# Substitutions in an antibody Fv modelled against Immunity protein 8

The target was Immunity protein 8 from Bacillaceae.

Target sequence: MIIPKLYDLFILEEEWGKYEKDFKVTVEAFIGSNGKEEHEEVFTFYVVSPTYLDVVTAKSSVEVGRGLIIMKDFNIGVVETQITRLLPHCSGDTWEKVSMLLNRYGYGEYEKHPFL

Starting Fv, numbered sequentially along each chain: VH: EVQLVESGPALVKPTQTLTLTCSFSGFSVSKSYVQLSWIRQPPGKALEWLALIQVFGSSKYITYSSSLKTRLTISKDTSKSQVVLTMTNMDPVDTATYYCARSDRSDSVLNQYADLWGRGTLVTVSS VL: QPVLTQPPSASGTPGQRVTISCSGSSSNIGNSYVSWYQQVPGTAPKLLIYGNDERPSGVPDRFSGSKSATSASLAISGLQSEDEADYYCAALIYRPGTHYVFGGGTKLTVL

The predicted pose of the binder on its target:
């Protein structure tokens, strides 16, 4: 049984509107097996405000909400906590299983490629 | 042992582009996610953070000082164990000691600190 | 417009306790960790305190840090002549994007 662990979290991109409540912050979560020294896969999450979603859906009418972490005020420490809290629910016998479960919440770097 | 060594010209002319190199060594495999910062200090003045880059791994994480963003470019060449900072349109007010520093994290992304500093390199911009 | 404000100078006599403040806001100091750096004139800065109150190996326990919702403090007990230096606080700020900033520095004089 592999229990995933967060090794590190980085901001990849930041998009801020005129006001502090309008944001989309792209983060990369370095996740791996508990008890190992290095991460196994990078997962991308999009941290967005309700205001950002309002603007986007005004243009597109609808969005599919995969990979979203929705919060009113941006705080990278809260993002770290939220990701850490979901990890125990993504455990499995192989990394491939863990990765598949994590892809419900974020975008893993191997999602498009590792299929034979 | 981890070492950081800054190199570059001691003197540049106004409007020229400054190129600084930070050479690093002694990083262990157990520290796969190392960040390096550039920080400057004008003579007799405060420290000013310039830029940060994630050095190891496939990460492309880069951040810049908001006031200097349009003049700064940071890049890495991991095959040479080097990080390079360029700063365009140099002016006499940019005369400073430029430091390379290793940034590390404890048990939270919010707990960042510069735990190792190079000795710095003085860059004078002539009048 | 410094994000983190320090007094430009502080002083004390040998053996005294001296406190150096670092003023910010709930959105930076309150939501982040503070680090402190010591710079002896003519040398590079050296990490003194991280994580608000943690000392790296080799830093004497007479150096201590603390923080509140809007400020942080470096305390030096049993002041010694070699403590004469510049001291900088640093923290993460979130706006206008997430980045790291230094305070303006405090020159400590040992009388």
């Amino acid at each position: 049984m592999i229990i995933p662990k967060l090794y590190d979290l980085f901001i990849l991109e930041e998009e801020w509107g005129k006001y502090e409540k309008d944001f989309k912050v792209t983060v990369e979560a370095f996740i791996g097996s508990n008890g190992k020294e290095e991460h196994e896969e990078v997962f991308t999450f999009y941290v967005v405000s309700p205001t950002y979603l309002d603007v986007v859906t005004a243009k597109s009418s609808v969005e599919v909400g995969r990979g979203l972490i929705i919060m009113k005020d941006f705080n990278i420490g809260v993002v770290e906590t939220q990701i850490t809290r979901l990890l125990p629910h993504c455990s499995g016998d192989t990394w491939e299983k863990v990765s598949m479960l994590l892809n419900r919440y974020g975008y893993g770097e191997y999602e498009k490629h590792p299929f034979l | 042992e981890v070492q950081l060594v800054e190199s570059g010209p001691a003197l540049v002319k106004p409007t020229q582009t400054l190129t600084l190199t930070c050479s690093f060594s002694g990083f262990s495999v157990s520290k796969s996610y190392v960040q390096l910062s550039w920080i400057r200090q004008p003579p007799g003045k405060a420290l000013e953070w310039l830029a940060l880059i994630q050095v190891f791994g496939s990460s492309k994480y880069i951040t810049y000082s908001s006031s200097l963003k349009t003049r700064l470019t940071i890049s890495k060449d991991t095959s040479k164990s080097q990080v390079v900072l360029t700063m365009t349109n140099m002016d006499p007010v940019d005369t400073a000691t430029y430091y390379c520093a290793r940034s590390d994290r404890s048990d939270s992304v919010l707990n960042q600190y510069a735990d190792l500093w190079g000795r710095g390199t003085l860059v004078t911009v002539s009048s | 417009q410094p994000v983190l404000t320090q007094p430009p100078s502080a002083s004390g006599t040998p053996g005294q306790r001296v406190t150096i403040s670092c003023s910010g806001s709930s959105s930076n100091i309150g939501n982040s960790y503070v680090s402190w750096y010591q710079q002896v004139p003519g040398t590079a800065p050296k990490l003194l305190i991280y994580g608000n109150d943690e000392r790296p190996s080799g830093v004497p326990d007479r150096f201590s840090g603390s923080k509140s919702a809007t400020s942080a403090s470096l305390a030096i007990s049993g002041l010694q002549s070699e403590d004469e230096a510049d001291y900088y606080c640093a923290a993460l700020i979130y706006r206008p994007g997430t980045h790291y900033v230094f305070g303006g520095g405090t020159k400590l004089t040992v009388l």

All structures were predicted, and all binding outcomes were computed from them rather than measured.

## 1. Heavy-chain S108A and light-chain G97A

Heavy-chain S108A with light-chain G97A likely made the Fv a looser binder than the incumbent, the starting design. S108 in CDR-H3 had hydrogen-bonded to target E80, which alanine's side chain cannot do, while G97 in CDR-L3 had only grazed target E14. The variant could not be placed reliably, and neither substitution could be singled out.

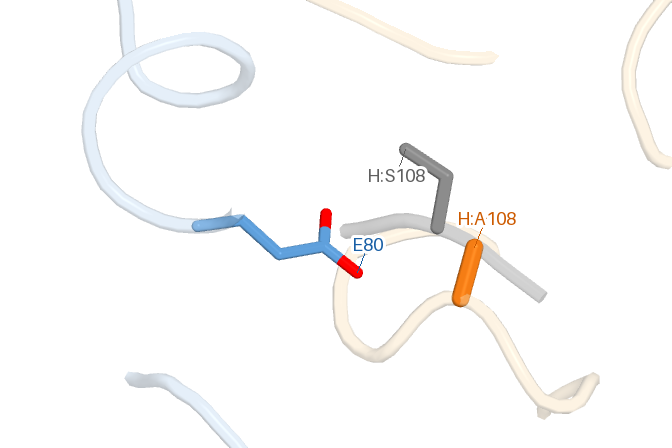
Heavy-chain S108A beside target E80, with the old side chain gray, the new one orange and the target blue. Only one of the repeated predictions is pictured each time, with dashes for its possible hydrogen bonds; only those that persist from model to model count as bonds in the text.

## 2. Light-chain I93V

In silico, affinity declined with light-chain I93V. I93 in CDR-L3 had no consistent target contact, and the variant's position was uncertain, so contacts did not explain the decline.

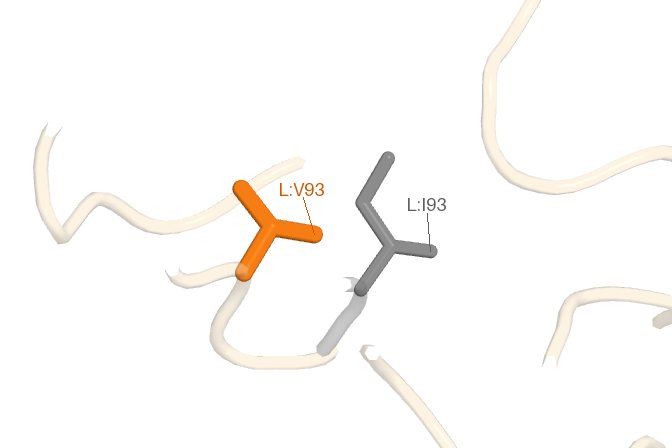
Light-chain I93V, with no target residue close enough to draw.

## 3. Light-chain G97M

Light-chain G97M was predicted to be unfavorable for binding. As with the variant containing alanine here, no dependable binding mode emerged. The loop may need glycine's flexibility or small size beside target E14.

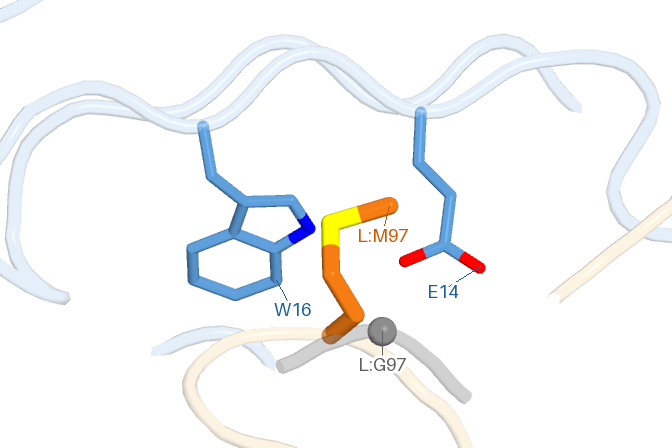
Light-chain G97M with target E14 and W16.

## 4. Heavy-chain Y61S and light-chain N31R

Swapping in heavy-chain Y61S and light-chain N31R gave a weaker predicted binder. Y61 in CDR-H2 had rested against target F10 and I11, whereas N31 in CDR-L1 had merely brushed target N75. Removing an aromatic ring from a hydrophobic patch was a plausible cost, but the model was unreliable and arginine may also have contributed.

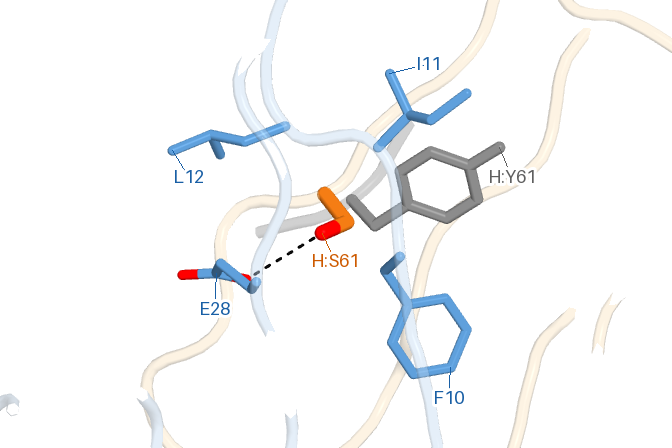
Heavy-chain Y61S with target F10, I11, L12 and E28.

## 5. Heavy-chain S108Y

Heavy-chain S108Y likely loosened binding relative to the incumbent, and the complex could not be modelled with confidence. Tyrosine carries its hydroxyl much farther from the backbone than serine does. Together with the first step, this suggested that target E80 suited a short hydrogen-bond donor.

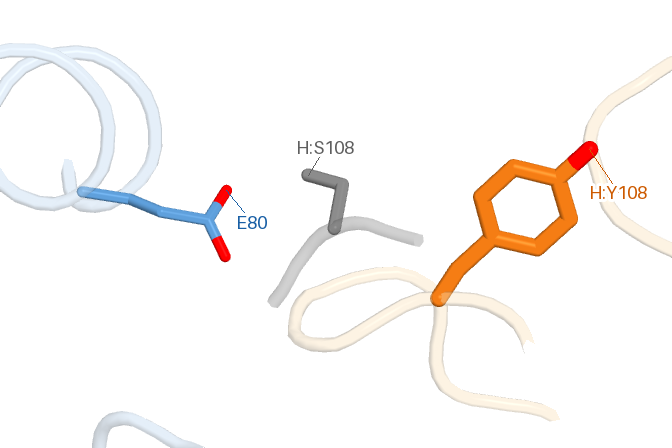
Heavy-chain S108Y, overlaid on the earlier pose, with target E80.

## 6. Light-chain Y94I

The computed affinity of the light-chain Y94I variant fell below the incumbent's. Y94 in CDR-L3 had lain against target I76, and the variant found no convincing placement. Isoleucine, although hydrophobic, may have lacked the ring's reach and breadth.

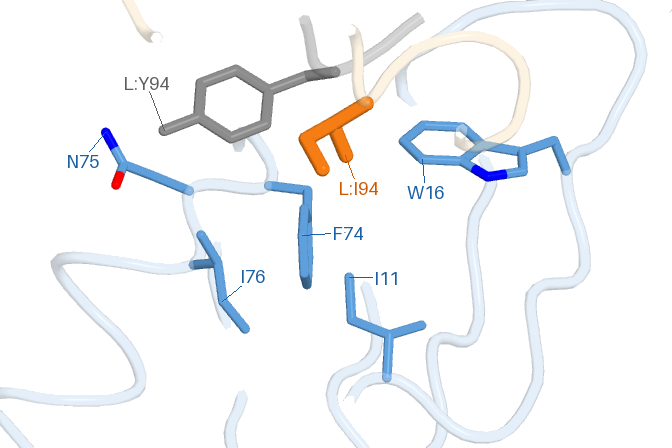
Light-chain Y94I with target I11, W16, F74, N75 and I76.

## 7. Heavy-chain R105N

Heavy-chain R105N was unfavorable for modelled binding. R105 in CDR-H3 had formed a salt bridge with target D8, touched F10 and hydrogen-bonded to the L9 backbone. Asparagine, shorter and neutral, presumably could not replace these interactions, although its own contacts remained unresolved.

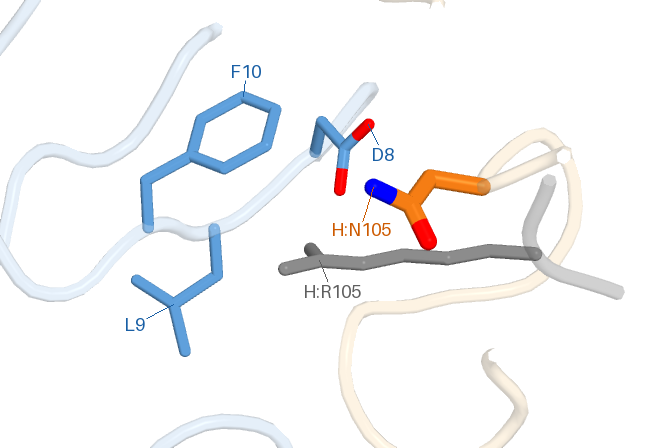
Heavy-chain R105N, overlaid on the earlier pose, with target D8, L9 and F10.

## 8. Heavy-chain L110V

With heavy-chain L110V swapped in, the Fv became a far stronger predicted binder and the new incumbent. Leucine in CDR-H3 had contacted target I76 and G77; valine contacted I76 and E80. Elsewhere, heavy-chain Q54 gained a hydrogen bond to the target I11 backbone, and Y61 exchanged contact with target F10 for packing and a hydrogen bond at E14. Light-chain R95 lost its packing against target E20. The compact, branched side chain may have seated the loop better against the target helix.

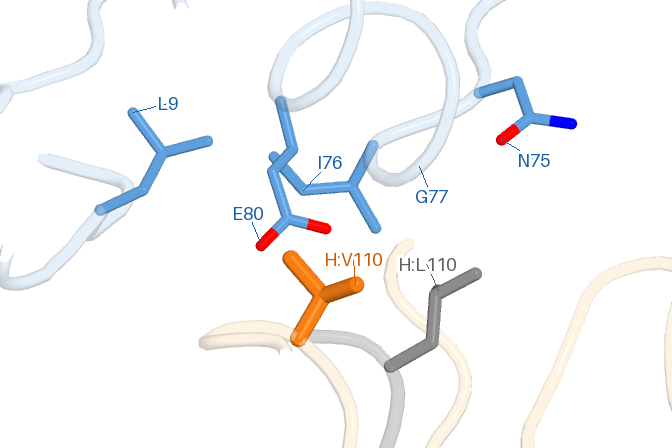
Heavy-chain L110V with target L9, N75, I76, G77 and E80.

## 9. Heavy-chain V110P

Heavy-chain V110P likely made the Fv a much looser binder than the incumbent. Valine's fit against target I76 and E80 gave way to an uncertain arrangement. Small size was apparently insufficient: proline restricts the backbone and lacks an amide hydrogen, which may have distorted CDR-H3.

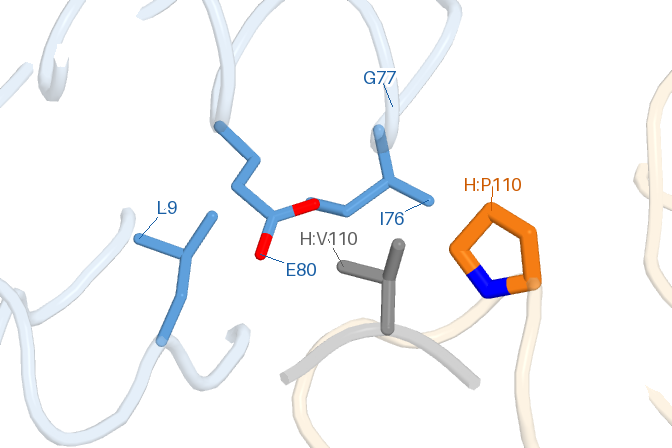
Heavy-chain V110P, overlaid on the earlier pose, with target L9, I76, G77 and E80.

## 10. Heavy-chain Q35K

In silico, heavy-chain Q35K improved affinity greatly, and it was carried forward. Glutamine in CDR-H1 had made no stable target contact, whereas lysine formed a salt bridge with target D8 and lay against F10. Its charged tip and aliphatic stem probably suited these neighboring acidic and aromatic residues.

The Fv also shifted. Heavy-chain Y33 moved from target F10 to Y7, L52 met F10 and S30 reached E37, while Q54 and Y61 lost their contacts with target I11. The gain may therefore have reflected the whole rearrangement.

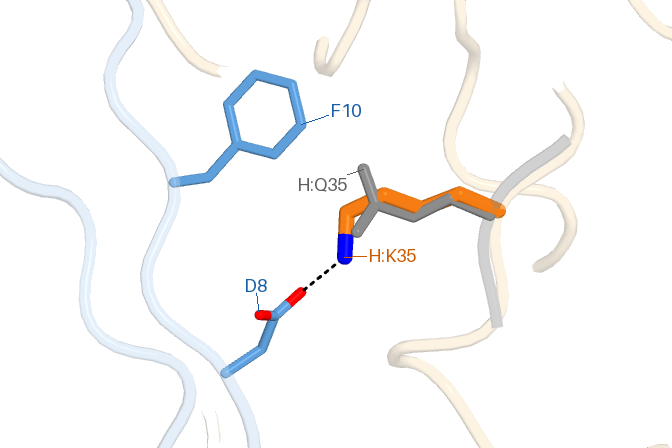
Heavy-chain Q35K with target D8 and F10, the old binder overlaid on the new pose.

## 11. Heavy-chain Q54L

Heavy-chain Q54L was computed to be unfavorable for binding. Both residues at this CDR-H2 position lay against target F30. Heavy-chain Y33 gained a hydrogen bond to target E40 and R105 gained contact with Y7, while S30 lost E37. These changes did not clearly explain the decline, but greater hydrophobicity beside F30 brought no evident benefit.

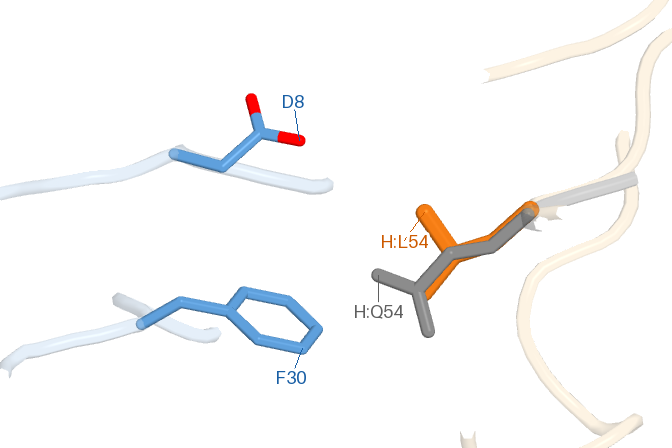
Heavy-chain Q54L with target D8 and F30.

## 12. Light-chain S27P and T98R

Introducing light-chain S27P and T98R produced a much weaker predicted binder. Position 27 in CDR-L1 went from no persistent contact to skimming target E20. T98 in CDR-L3 had touched target F10 and hydrogen-bonded to the I11 backbone; arginine kept F10 but bonded to the L9 backbone and formed a salt bridge with D8.

The Fv shifted, and despite gains elsewhere, heavy-chain Y33 lost contact with target D8 and K35 with F10. Arginine may have competed for a site the heavy chain already served, although proline's share was unknown.

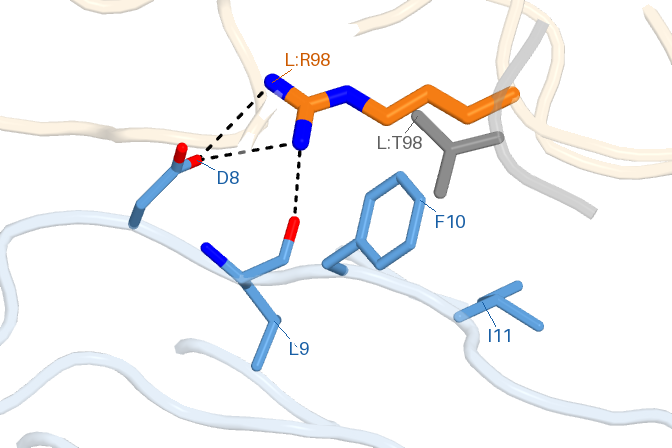
Light-chain T98R with target D8, L9, F10 and I11.

## 13. Heavy-chain R105N

Heavy-chain R105N, now applied to the incumbent carrying V110 and K35, likely made binding far looser. Here arginine had hydrogen-bonded to the target Y7 backbone, despite the like charge of nearby K5. Asparagine bonded to target D8 instead. The light chain gained contacts with target F74 and G17, but R95 lost its salt bridge to E20, and a backbone bond to E14 passed from G97 to T98. Both tests suggested that arginine's reach to the target backbone mattered.

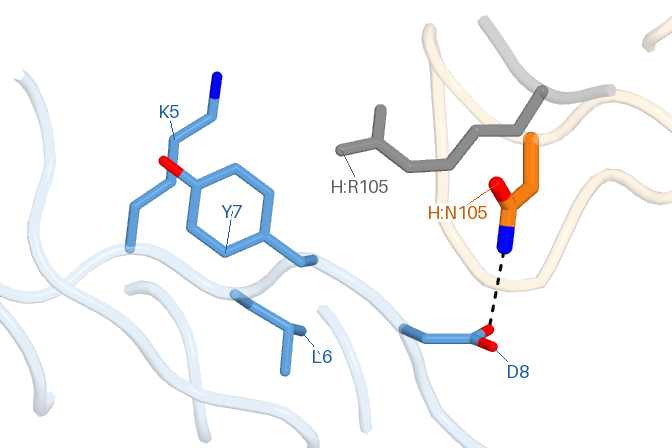
Heavy-chain R105N with target K5, L6, Y7 and D8.

## 14. Heavy-chain S32V and Y33N

Modelled affinity declined with heavy-chain S32V and Y33N, both in CDR-H1. Serine had touched and hydrogen-bonded to target H39, whereas valine only contacted E38. Asparagine retained tyrosine's contact with target D8 but not Y7, and heavy-chain L52 lost target F10. Losing either the serine hydroxyl or the aromatic ring could have been responsible.

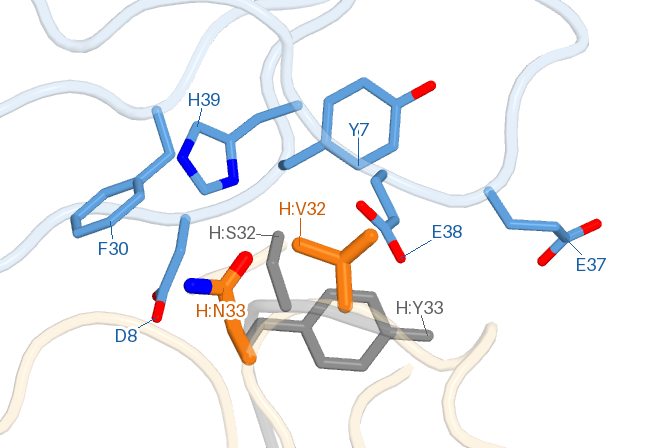
Heavy-chain Y33N and S32V with target Y7, D8, F30, E37, E38 and H39.

## 15. Light-chain L92F and T98N

Light-chain L92F with T98N was predicted to be favorable for binding, and both were retained. Neither residue at position 92 in CDR-L3 engaged the target consistently. N98 preserved threonine's contact with target F10 and its bond to the I11 backbone, and added packing against I11. Heavy-chain S32 gained contact with target F30 and a hydrogen bond to E40, while S30 lost E37 and Y61 lost packing against L12 and E28. A modest polar side chain appeared to suit position 98, though an indirect benefit from F92 could not be excluded.

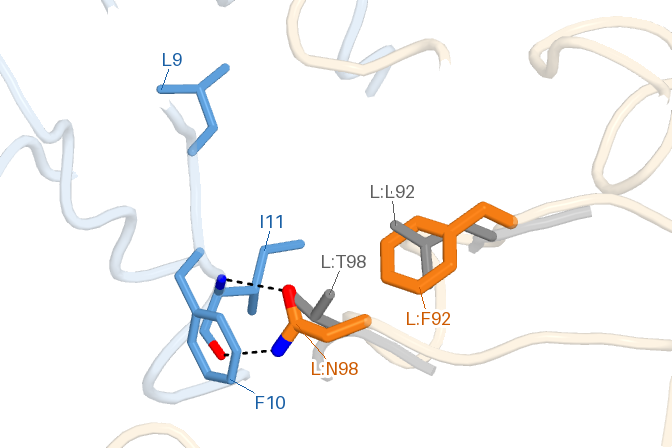
Light-chain T98N and L92F with target L9, F10 and I11.

## The final design and the target's preferences

The best design combined heavy-chain Q35K and L110V with light-chain L92F and T98N. Its interface was confidently modelled, and its predicted binding was far stronger than at the start.

Final sequence: VH: EVQLVESGPALVKPTQTLTLTCSFSGFSVSKSYVKLSWIRQPPGKALEWLALIQVFGSSKYITYSSSLKTRLTISKDTSKSQVVLTMTNMDPVDTATYYCARSDRSDSVVNQYADLWGRGTLVTVSS VL: QPVLTQPPSASGTPGQRVTISCSGSSSNIGNSYVSWYQQVPGTAPKLLIYGNDERPSGVPDRFSGSKSATSASLAISGLQSEDEADYYCAAFIYRPGNHYVFGGGTKLTVL

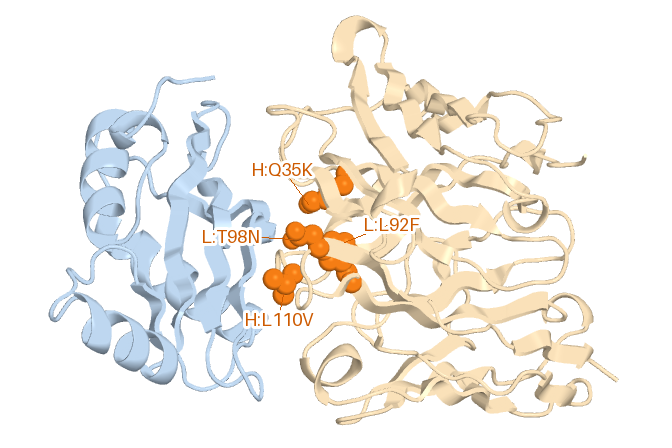
The final complex, with the target pale blue, the binder pale orange and side chains differing from the start as orange spheres.

The predictions favored a binder centered on the target strand from L6 to I11. This called for lysine at heavy-chain 35 to meet D8 and F10, arginine at 105 to reach the backbone, and hydrophobic cover from Y33, L52, Y61 and V109. The target helix bearing I76 and E80 was best served by serine at heavy-chain 108, valine at 110 and tyrosine at light-chain 94. In CDR-L3, the models favored glycine at 97 and, alongside F92, asparagine at 98. Peripheral target glutamates were paired with basic residues: E38 with heavy-chain K31, E28 with heavy-chain K60, and E20 with light-chain R95.

The predictions disfavored proline at heavy-chain 110, leucine at 54, bulk at 108 and shortening of R105. They also disfavored light-chain I93V and variants that enlarged G97 or removed interface tyrosines. Directing a light-chain arginine toward the already occupied target D8 appeared costly as well, although it was tested only in a pair.